Fitting a nanobody to a mycobacterial DUF222 protein

A surface that mixes small nonpolar side chains with charged ones poses two problems for a binder: it has to cover the low hydrophobic patches closely, and it has to leave the charges either paired or in water. This site, on a DUF222 domain-containing protein from Mycobacterium sp. URHB0044, spreads such a mixture over helices and an adjoining loop. All structures and outcomes here are computed, and none has been checked by experiment.

Target sequence: MFDGSECELIEVMGEATRDESTATAQRLLAVGRLYARRAVELAQWNTWRTDVTAEVAAEVSAAQNVSHARAVGQINYGRTLCERLPMVATVFLRGTIDFRMVSTIIA

Starting nanobody (VHH): QVQLQESGGGLVQAGGSLRLSCAASGQTFRISAMGWFRQAPGKEREFVALILWGDGDTYYADSVQGRFTISRDNAETTVYLQMNSLKPEDTAVYYCAAIDFGLYNGGPIEFYWGQGTQVTVSS

The two are predicted to dock like this:
């Protein structure tokens, strides 16, 4: 058992790690849900020729100040979590797995 | 390709209920969403309800919000539309749709349609 000061530092590190993972999960799932919203909107209007990825990437790039390539990458992860791996998404939101593990599962 | 088979249409009195079913077969792994559209005589086909296949999120047209419920079964290849508090304005041919958003092949959004099932709501 560490003394009180060392125990506090270990607890802070653990909490910060979980918070970082949870925030990453929230961000990627928000991107994936934005894609789903835009895809549903196109389905409602029967405009199947529009490139949903390009439109969402522009929105993501603007909101996060990231490059188009990075925005597309986030869309791919977010879509996979939302569309195929909802159980992984739930665990990711709890902060008990990190992005590195999620990227390995998706690869 | 994906094939769809609808069932459950019919004649019902206003205020009544019907439950539509749609079973998908073929390349069902391609399905990103399933749902229902309808077309009344002389009108364009309109969106009714949609369920995303991954997380189960649902979307409804304003005209049916609160009255219709879309759901799926444990097999995950069949979608249902529970239609309550039916009105004469709900009279239409109801078409099941399966939508491929192109996740696996990077391609365009594709729609697959059923043959349609008639729903008639009498006054």
């Amino acid at each position: 058992m560490f003394d009180g000061s060392e125990c506090e530092l270990i607890e802070v590190m653990g909490e910060a790690t979980r918070d970082e993972s949870t925030a990453t999960a929230q961000r990627l799932l928000a991107v994936g849900r934005l894609y789903a919203r835009r895809a549903v909107e196109l389905a409602q209007w029967n405009t199947w020729r529009t490139d949903v990825t390009a439109e969402v990437a522009a929105e993501v790039s603007a909101a996060q100040n990231v490059s188009h390539a990075r925005a597309v990458g986030q869309i791919n992860y977010g879509r996979t979590l939302c569309e195929r791996l909802p159980m992984v998404a739930t665990v990711f939101l709890r902060g008990t797995i990190d992005f590195r593990m999620v990227s390995t599962i998706i690869a | 390709q994906v094939q769809l088979q609808e069932s459950g249409g019919g004649l019902v009195q206003a205020g009544g209920s019907l439950r539509l079913s749609c079973a998908a077969s073929g390349q069902t792994f391609r399905i990103s969403a399933m749902g229902w559209f309808r077309q009344a005589p002389g009108k364009e086909r309109e969106f009714v309800a949609l369920i995303l296949w991954g997380d189960g999120d649902t979307y409804y047209a304003d005209s049916v919000q609160g009255r219709f419920t879309i759901s799926r079964d444990n097999a995950e290849t069949t979608v249902y539309l529970q239609m309550n508090s039916l009105k004469p304005e709900d009279t239409a041919v109801y078409y099941c749709a399966a939508i491929d958003f192109g996740l696996y092949n990077g391609g365009p959004i594709e729609f697959y349609w059923g043959q349609g099932t008639q729903v008639t709501v009498s006054s």

Numbering is sequential along each chain and follows no antibody scheme. In the starting model, binder L50 and Y59 cover target V40, and framework F47 lies against target Q44. Binder D55 and D57 form salt bridges with target R33. From CDR3, F101 and I109 meet target A39, F111 meets target A43 and W48, and L103 and Y104 reach the helix bearing target R84. Each step mutates the parent, meaning the best design so far.

Step 1 is F111Y, adding a hydroxyl to the CDR3 ring that rests on target A43 and W48. Predicted binding is essentially unchanged, and the parent stays. The tyrosine keeps A43 but loses W48, while binder I109 gains target V52 and binder D55 loses its salt bridge. The hydroxyl seems tolerated without being useful by itself.

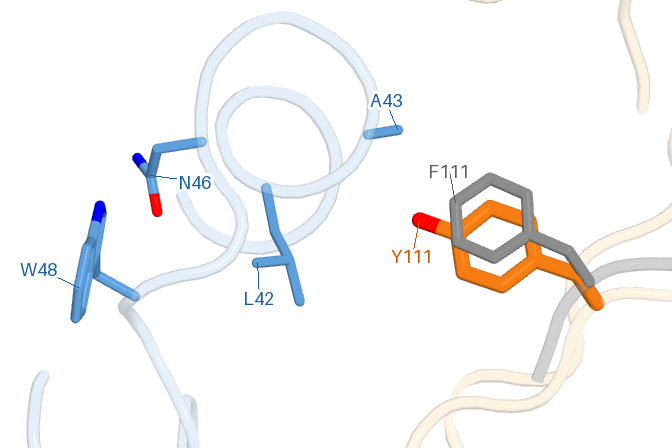
F111Y, with the old side chain gray, the new one orange, and target L42, A43, N46 and W48 blue. Each close-up shows one of several predicted models, with close polar atoms joined by dashes; the text follows the consensus of the predictions, so the two can differ.

Step 2, L52S, replaces a CDR2 leucine that only grazes target A36 and V40. The mutation is predicted to weaken binding and is dropped. No reliable complex emerges, but a small polar serine probably leaves this nonpolar patch less well covered.

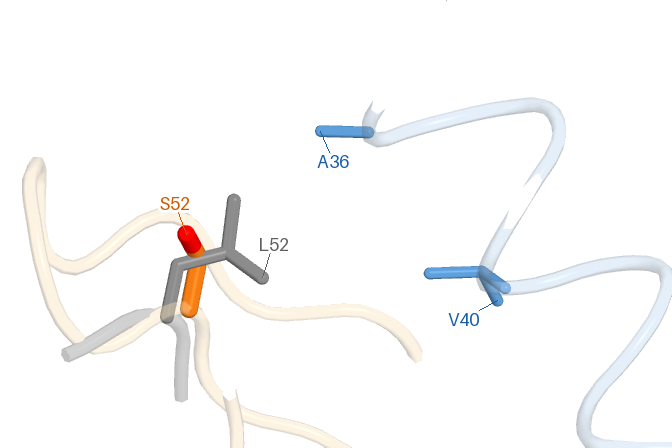
L52S beside target A36 and V40.

In step 3, F29R puts a charge in place of a CDR1 ring that has no consistent contact with the target. This variant is predicted to bind more weakly, so the phenylalanine stays. The mutant cannot be placed with confidence, and the contacts do not explain the loss.

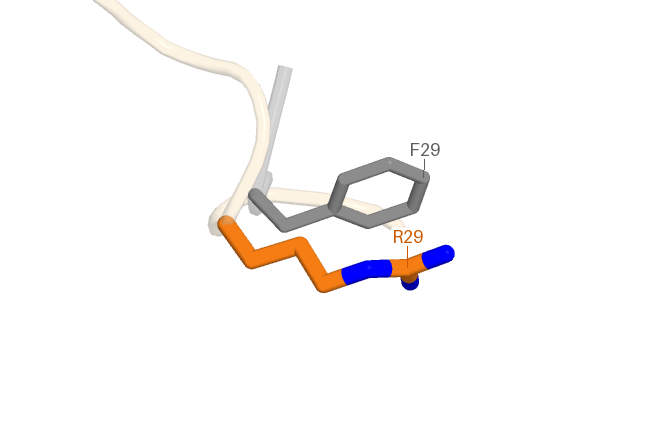
F29R, with no target residue near enough to draw.

Step 4 combines L52N, G54E, D57N and P108R. In the parent, L52 brushes target A36 and V40, G54 brushes target C82, E83 and P86, D57 pairs with target R33, and P108 has no regular partner. The set is predicted to weaken binding and is discarded. Its binding geometry is uncertain. A glutamate near target E83 could be repelled, and the asparagines give up a nonpolar side chain and a charge, but these effects cannot be separated.

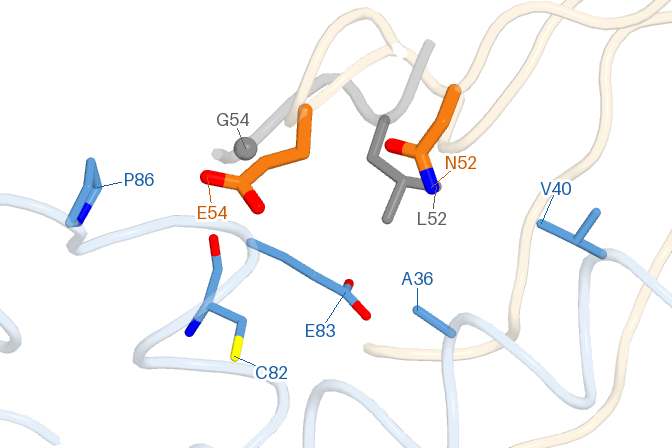
G54E and L52N with target A36, V40, C82, E83 and P86.

Step 5 brings together G54Y, F101Y, P108R and F111Y. Binder G54 sits just within reach of target C82, E83 and P86, and P108 makes no lasting contact. Binder F101 lies on target Y35 and A39, with a backbone hydrogen bond to Y35, and F111 lies on target A43 and W48. The combination is predicted to bind more tightly and becomes the parent.

The nanobody shifts on the target. Its Y54 now rests against target A36, C82 and E83. Its Y101 keeps target A39 and the bond to Y35, loses the packing on Y35, and adds a backbone hydrogen bond to target R79. Binder R108 skims target T50, and Y111 sits on target W48. Elsewhere, binder L52 settles onto target V40 and binder R45 makes a backbone hydrogen bond to target N46, while both salt bridges to target R33 disappear. A ring filling the space beside a former glycine is an attractive explanation, though no single mutation can take the credit.

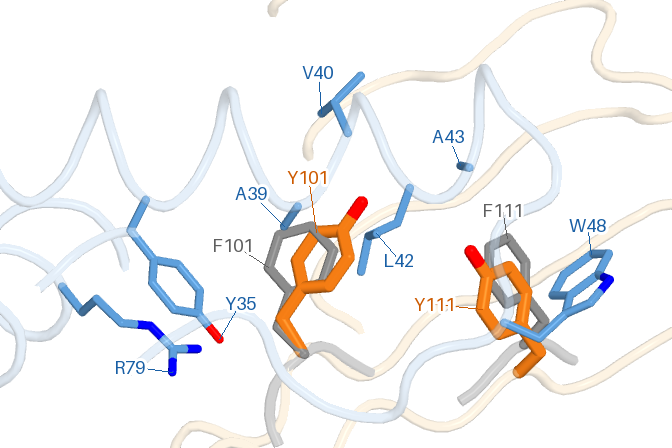
F101Y and F111Y among target Y35, A39, A43, W48 and R79.

Step 6 is Y104D, at a CDR3 tyrosine that lies against target R84 and hydrogen-bonds to it. It is predicted to strengthen binding and is carried forward. The aspartate forms a salt bridge with R84, suggesting that this arginine is better served by an opposite charge than by a ring. Binder F37 and Y111 also pick up target T47, Y111 leaves target W48, and backbone hydrogen bonds from binder F29 to target R84 and binder R45 to target N46 are lost.

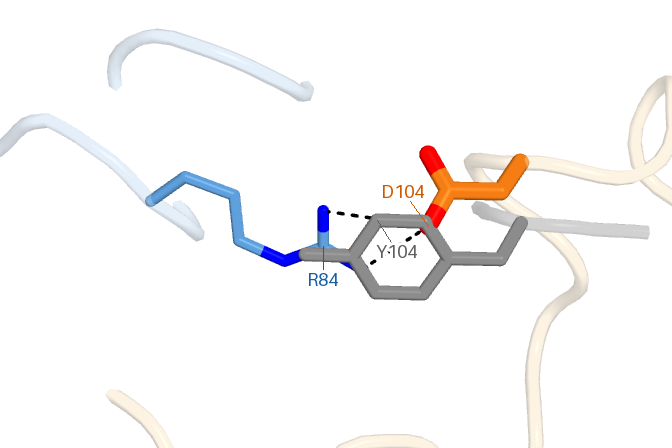
Y104D next to target R84.

Step 7 makes L52F, Y59W, L103V and I109V. Binder L52 and Y59 both cover target V40, and L103 lies along target R79, E83 and R84. Binder I109 contacts target T50 and D51, sharing a main-chain hydrogen bond with T50. The variant is predicted to bind far more weakly and is set aside, with no dependable structure to inspect. Larger rings may crowd V40 while the shorter valines fall away from their partners, but any of the four could dominate.

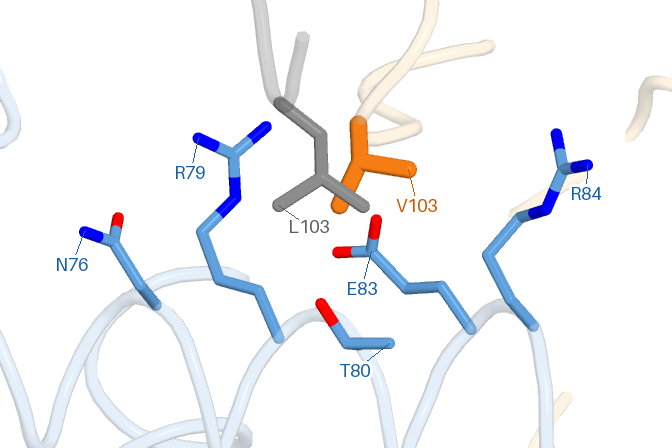
L103V with target N76, R79, T80, E83 and R84.

Step 8, I99F, enlarges a CDR3 residue in marginal contact with target A43. It is predicted to weaken binding greatly, so the parent is retained. The model finds no convincing arrangement. Possibly the space that holds a branched isoleucine cannot take a rigid ring.

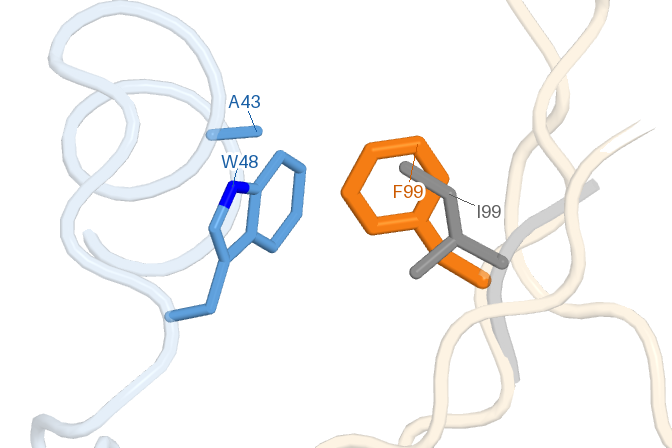
I99F near target A43 and W48.

In step 9, A33F places a ring on a CDR1 alanine with no persistent target contact. The mutant is predicted to bind much more weakly and is not kept. Its placement is unresolved, but the added bulk may disturb the nanobody's own loops or hold them off the target helix.

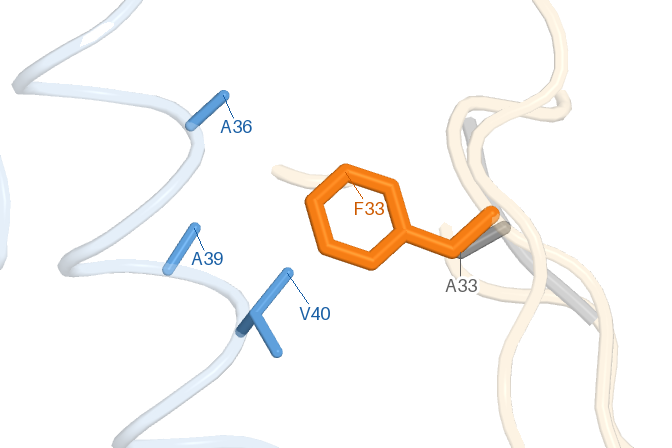
A33F with target A36, A39 and V40.

Step 10 is Y111E, exchanging the ring that now touches target T47 for a carboxylate. This is predicted to weaken binding sharply, and the tyrosine stays. There is no trustworthy complex to read. Since phenylalanine and tyrosine are about equivalent in step 1, the likely need is an aromatic surface against the target loop, which glutamate cannot supply.

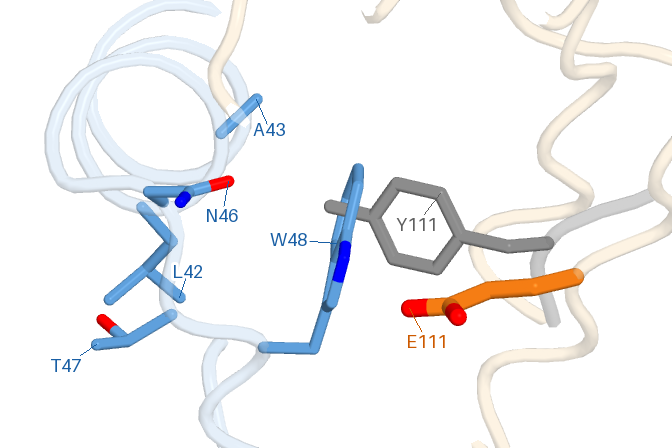
Y111E alongside target L42, A43, N46, T47 and W48.

Step 11, L50M, alters one of the CDR2 leucines over target V40. The variant is predicted to bind more weakly and is dropped. Methionine keeps V40 and even reaches target A43, so the contacts alone do not account for the result. Its more flexible chain may cost more to hold in place.

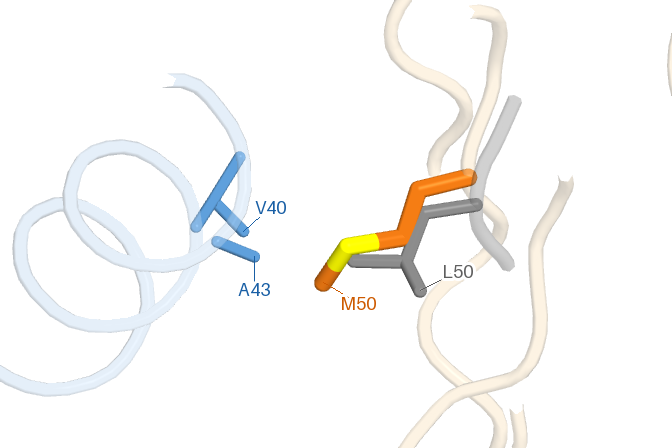
L50M against target V40 and A43.

Step 12 is D55S, at a CDR2 aspartate that has no stable partner now that its bridge to target R33 is gone. The mutation is predicted to strengthen binding and joins the parent. Serine makes no regular contact either, but binder F37 and Y111 move from target T47 to W48, and binder F47 gains target A43. Removing an unpaired charge near the interface may help, although the link to those distant adjustments is unclear.

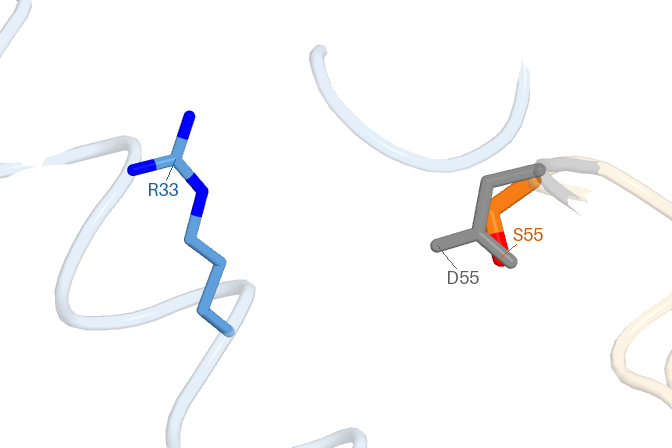
D55S and target R33.

Step 13 tries I99F on this updated parent, where the isoleucine still just reaches target A43. Again the mutant is predicted to bind far more weakly and is rejected, with no well-defined complex. The same result in two backgrounds supports the idea of limited room here.

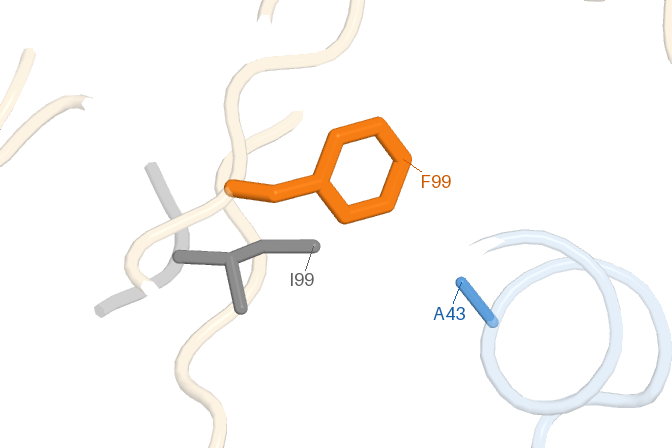
I99F beside target A43.

Step 14 combines L52S, G102E, D104S and I109P. Binder L52 covers target V40, G102 grazes target R79, D104 pairs with target R84, and I109 holds target T50 and D51. Together the mutations are predicted to weaken binding severely, and none is kept. No credible structure results, so the reasons are conjecture. Serine cannot form the salt bridge, proline lacks an amide hydrogen and could upset the backbone pairing with T50, and L52S is already unfavorable alone in step 2.

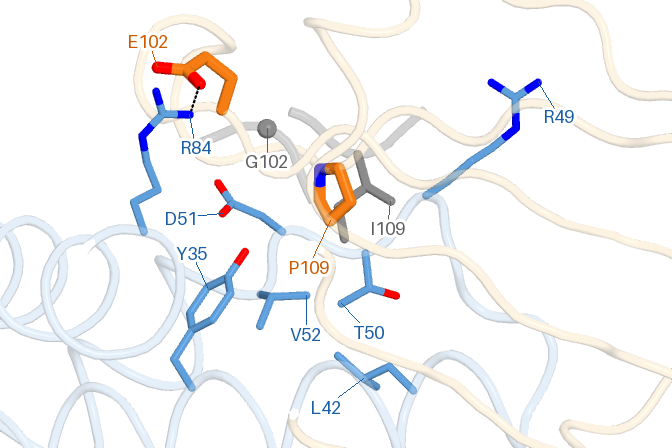
I109P and G102E with target Y35, R49, T50, D51, V52 and R84.

Step 15 is L52Y, putting an aromatic ring where the binder's leucine meets target V40. The variant is predicted to bind much more weakly, and leucine is retained. Locally the tyrosine looks appealing, since it touches target A36, V40 and E83 and hydrogen-bonds to E83, and binder Y101 gains packing on target Y35. However, binder F37 loses target A43, and binder I109 loses both its packing and its main-chain bond with target T50. The larger residue seems to gain local contacts at the expense of the grip on the loop.

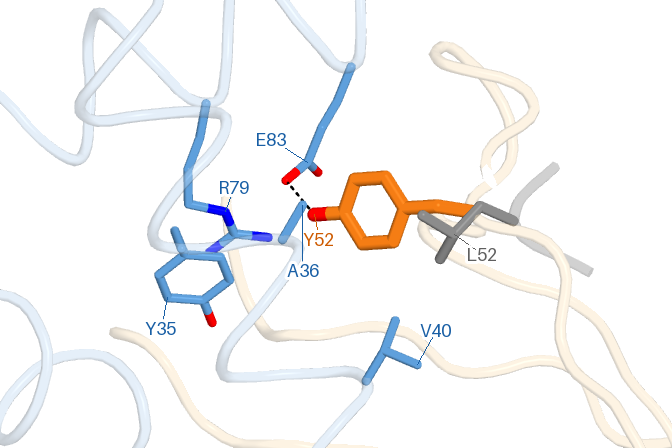
L52Y among target Y35, A36, V40, R79 and E83.

Step 16 returns to A33F, with the binder's alanine still lacking a consistent target contact. Once more it is predicted to weaken binding greatly and is discarded. The complex is again poorly defined, which leaves crowding as a plausible but unconfirmed cause.

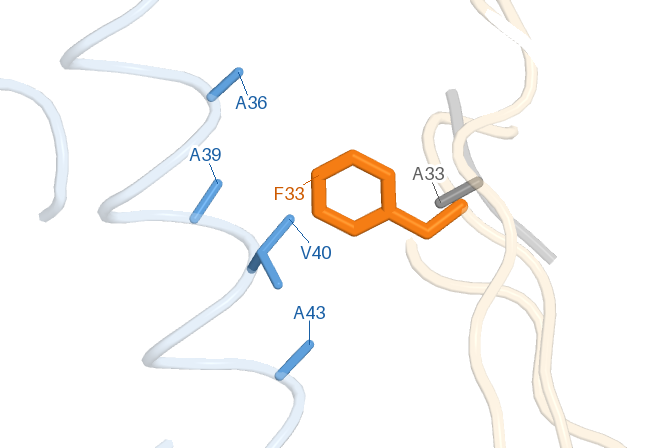
A33F near target A36, A39, V40 and A43.

Step 17 applies Y54G, Y101F, R108P and Y111F, reversing step 5 in the current parent. Binder Y54 rests on target C82 and E83, and Y101 contacts target A39 with backbone hydrogen bonds to target Y35 and R79. Binder R108 skims target T50, while Y111 lies on target W48 and hydrogen-bonds to the backbone of target R49. The reverted design is predicted to bind far more weakly, so the parent stands. It has no reliable docking geometry. The group evidently still matters, though the individual contributions remain unresolved.

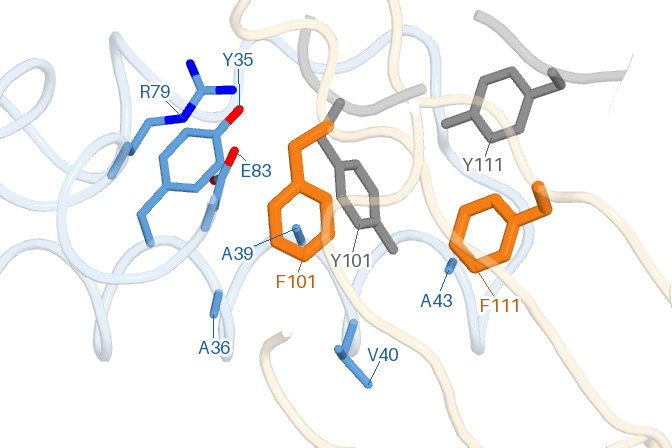
Y101F and Y111F with target Y35, A39, V40, A43, R79 and E83.

The best design overall is the one from step 12, carrying G54Y, D55S, F101Y, Y104D, P108R and F111Y. It is predicted to bind far more tightly than the starting nanobody, with moderate confidence in the modelled interface.

Final nanobody: QVQLQESGGGLVQAGGSLRLSCAASGQTFRISAMGWFRQAPGKEREFVALILWYSGDTYYADSVQGRFTISRDNAETTVYLQMNSLKPEDTAVYYCAAIDYGLDNGGRIEYYWGQGTQVTVSS

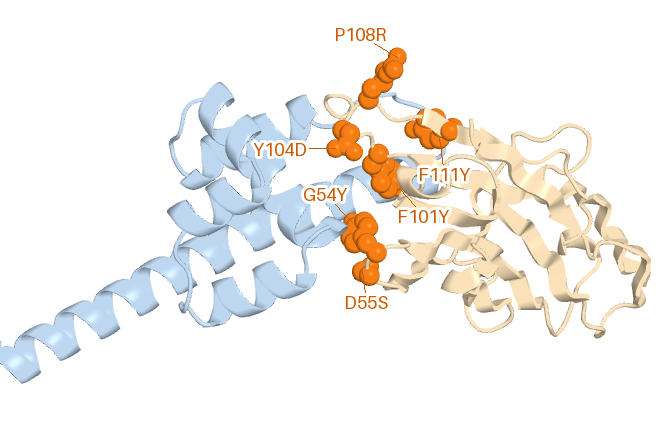
The whole final complex, with the target pale blue, the binder pale orange, and side chains that differ from the start as orange spheres.

For this target, the predictions favor a closely fitted nonpolar cover over the helix bearing A39, V40 and A43. Binder L50, L52 and Y59 surround V40, Y101 covers A39, and framework F37 and F47 meet A43. Leucine is preferred to methionine at binder position 50, and to both serine and tyrosine at 52. On the helix running through target R79 to R84, the favored arrangement has binder Y54 and L103 for packing and an aspartate at 104 to pair with R84. The support for Y54, Y101 and R108 comes only as part of a group.

At the target loop, the predictions favor an aromatic residue at binder position 111, joining F37 and W113 around target W48, along with backbone hydrogen bonds from binder I109 to target T50 and binder R45 to target N46. They also prefer serine to an unpaired aspartate at binder position 55. They disfavor phenylalanine at binder positions 33 and 99, arginine at 29, glutamate at 111, and added bulk that gains contacts on the helices while loosening the hold on the loop.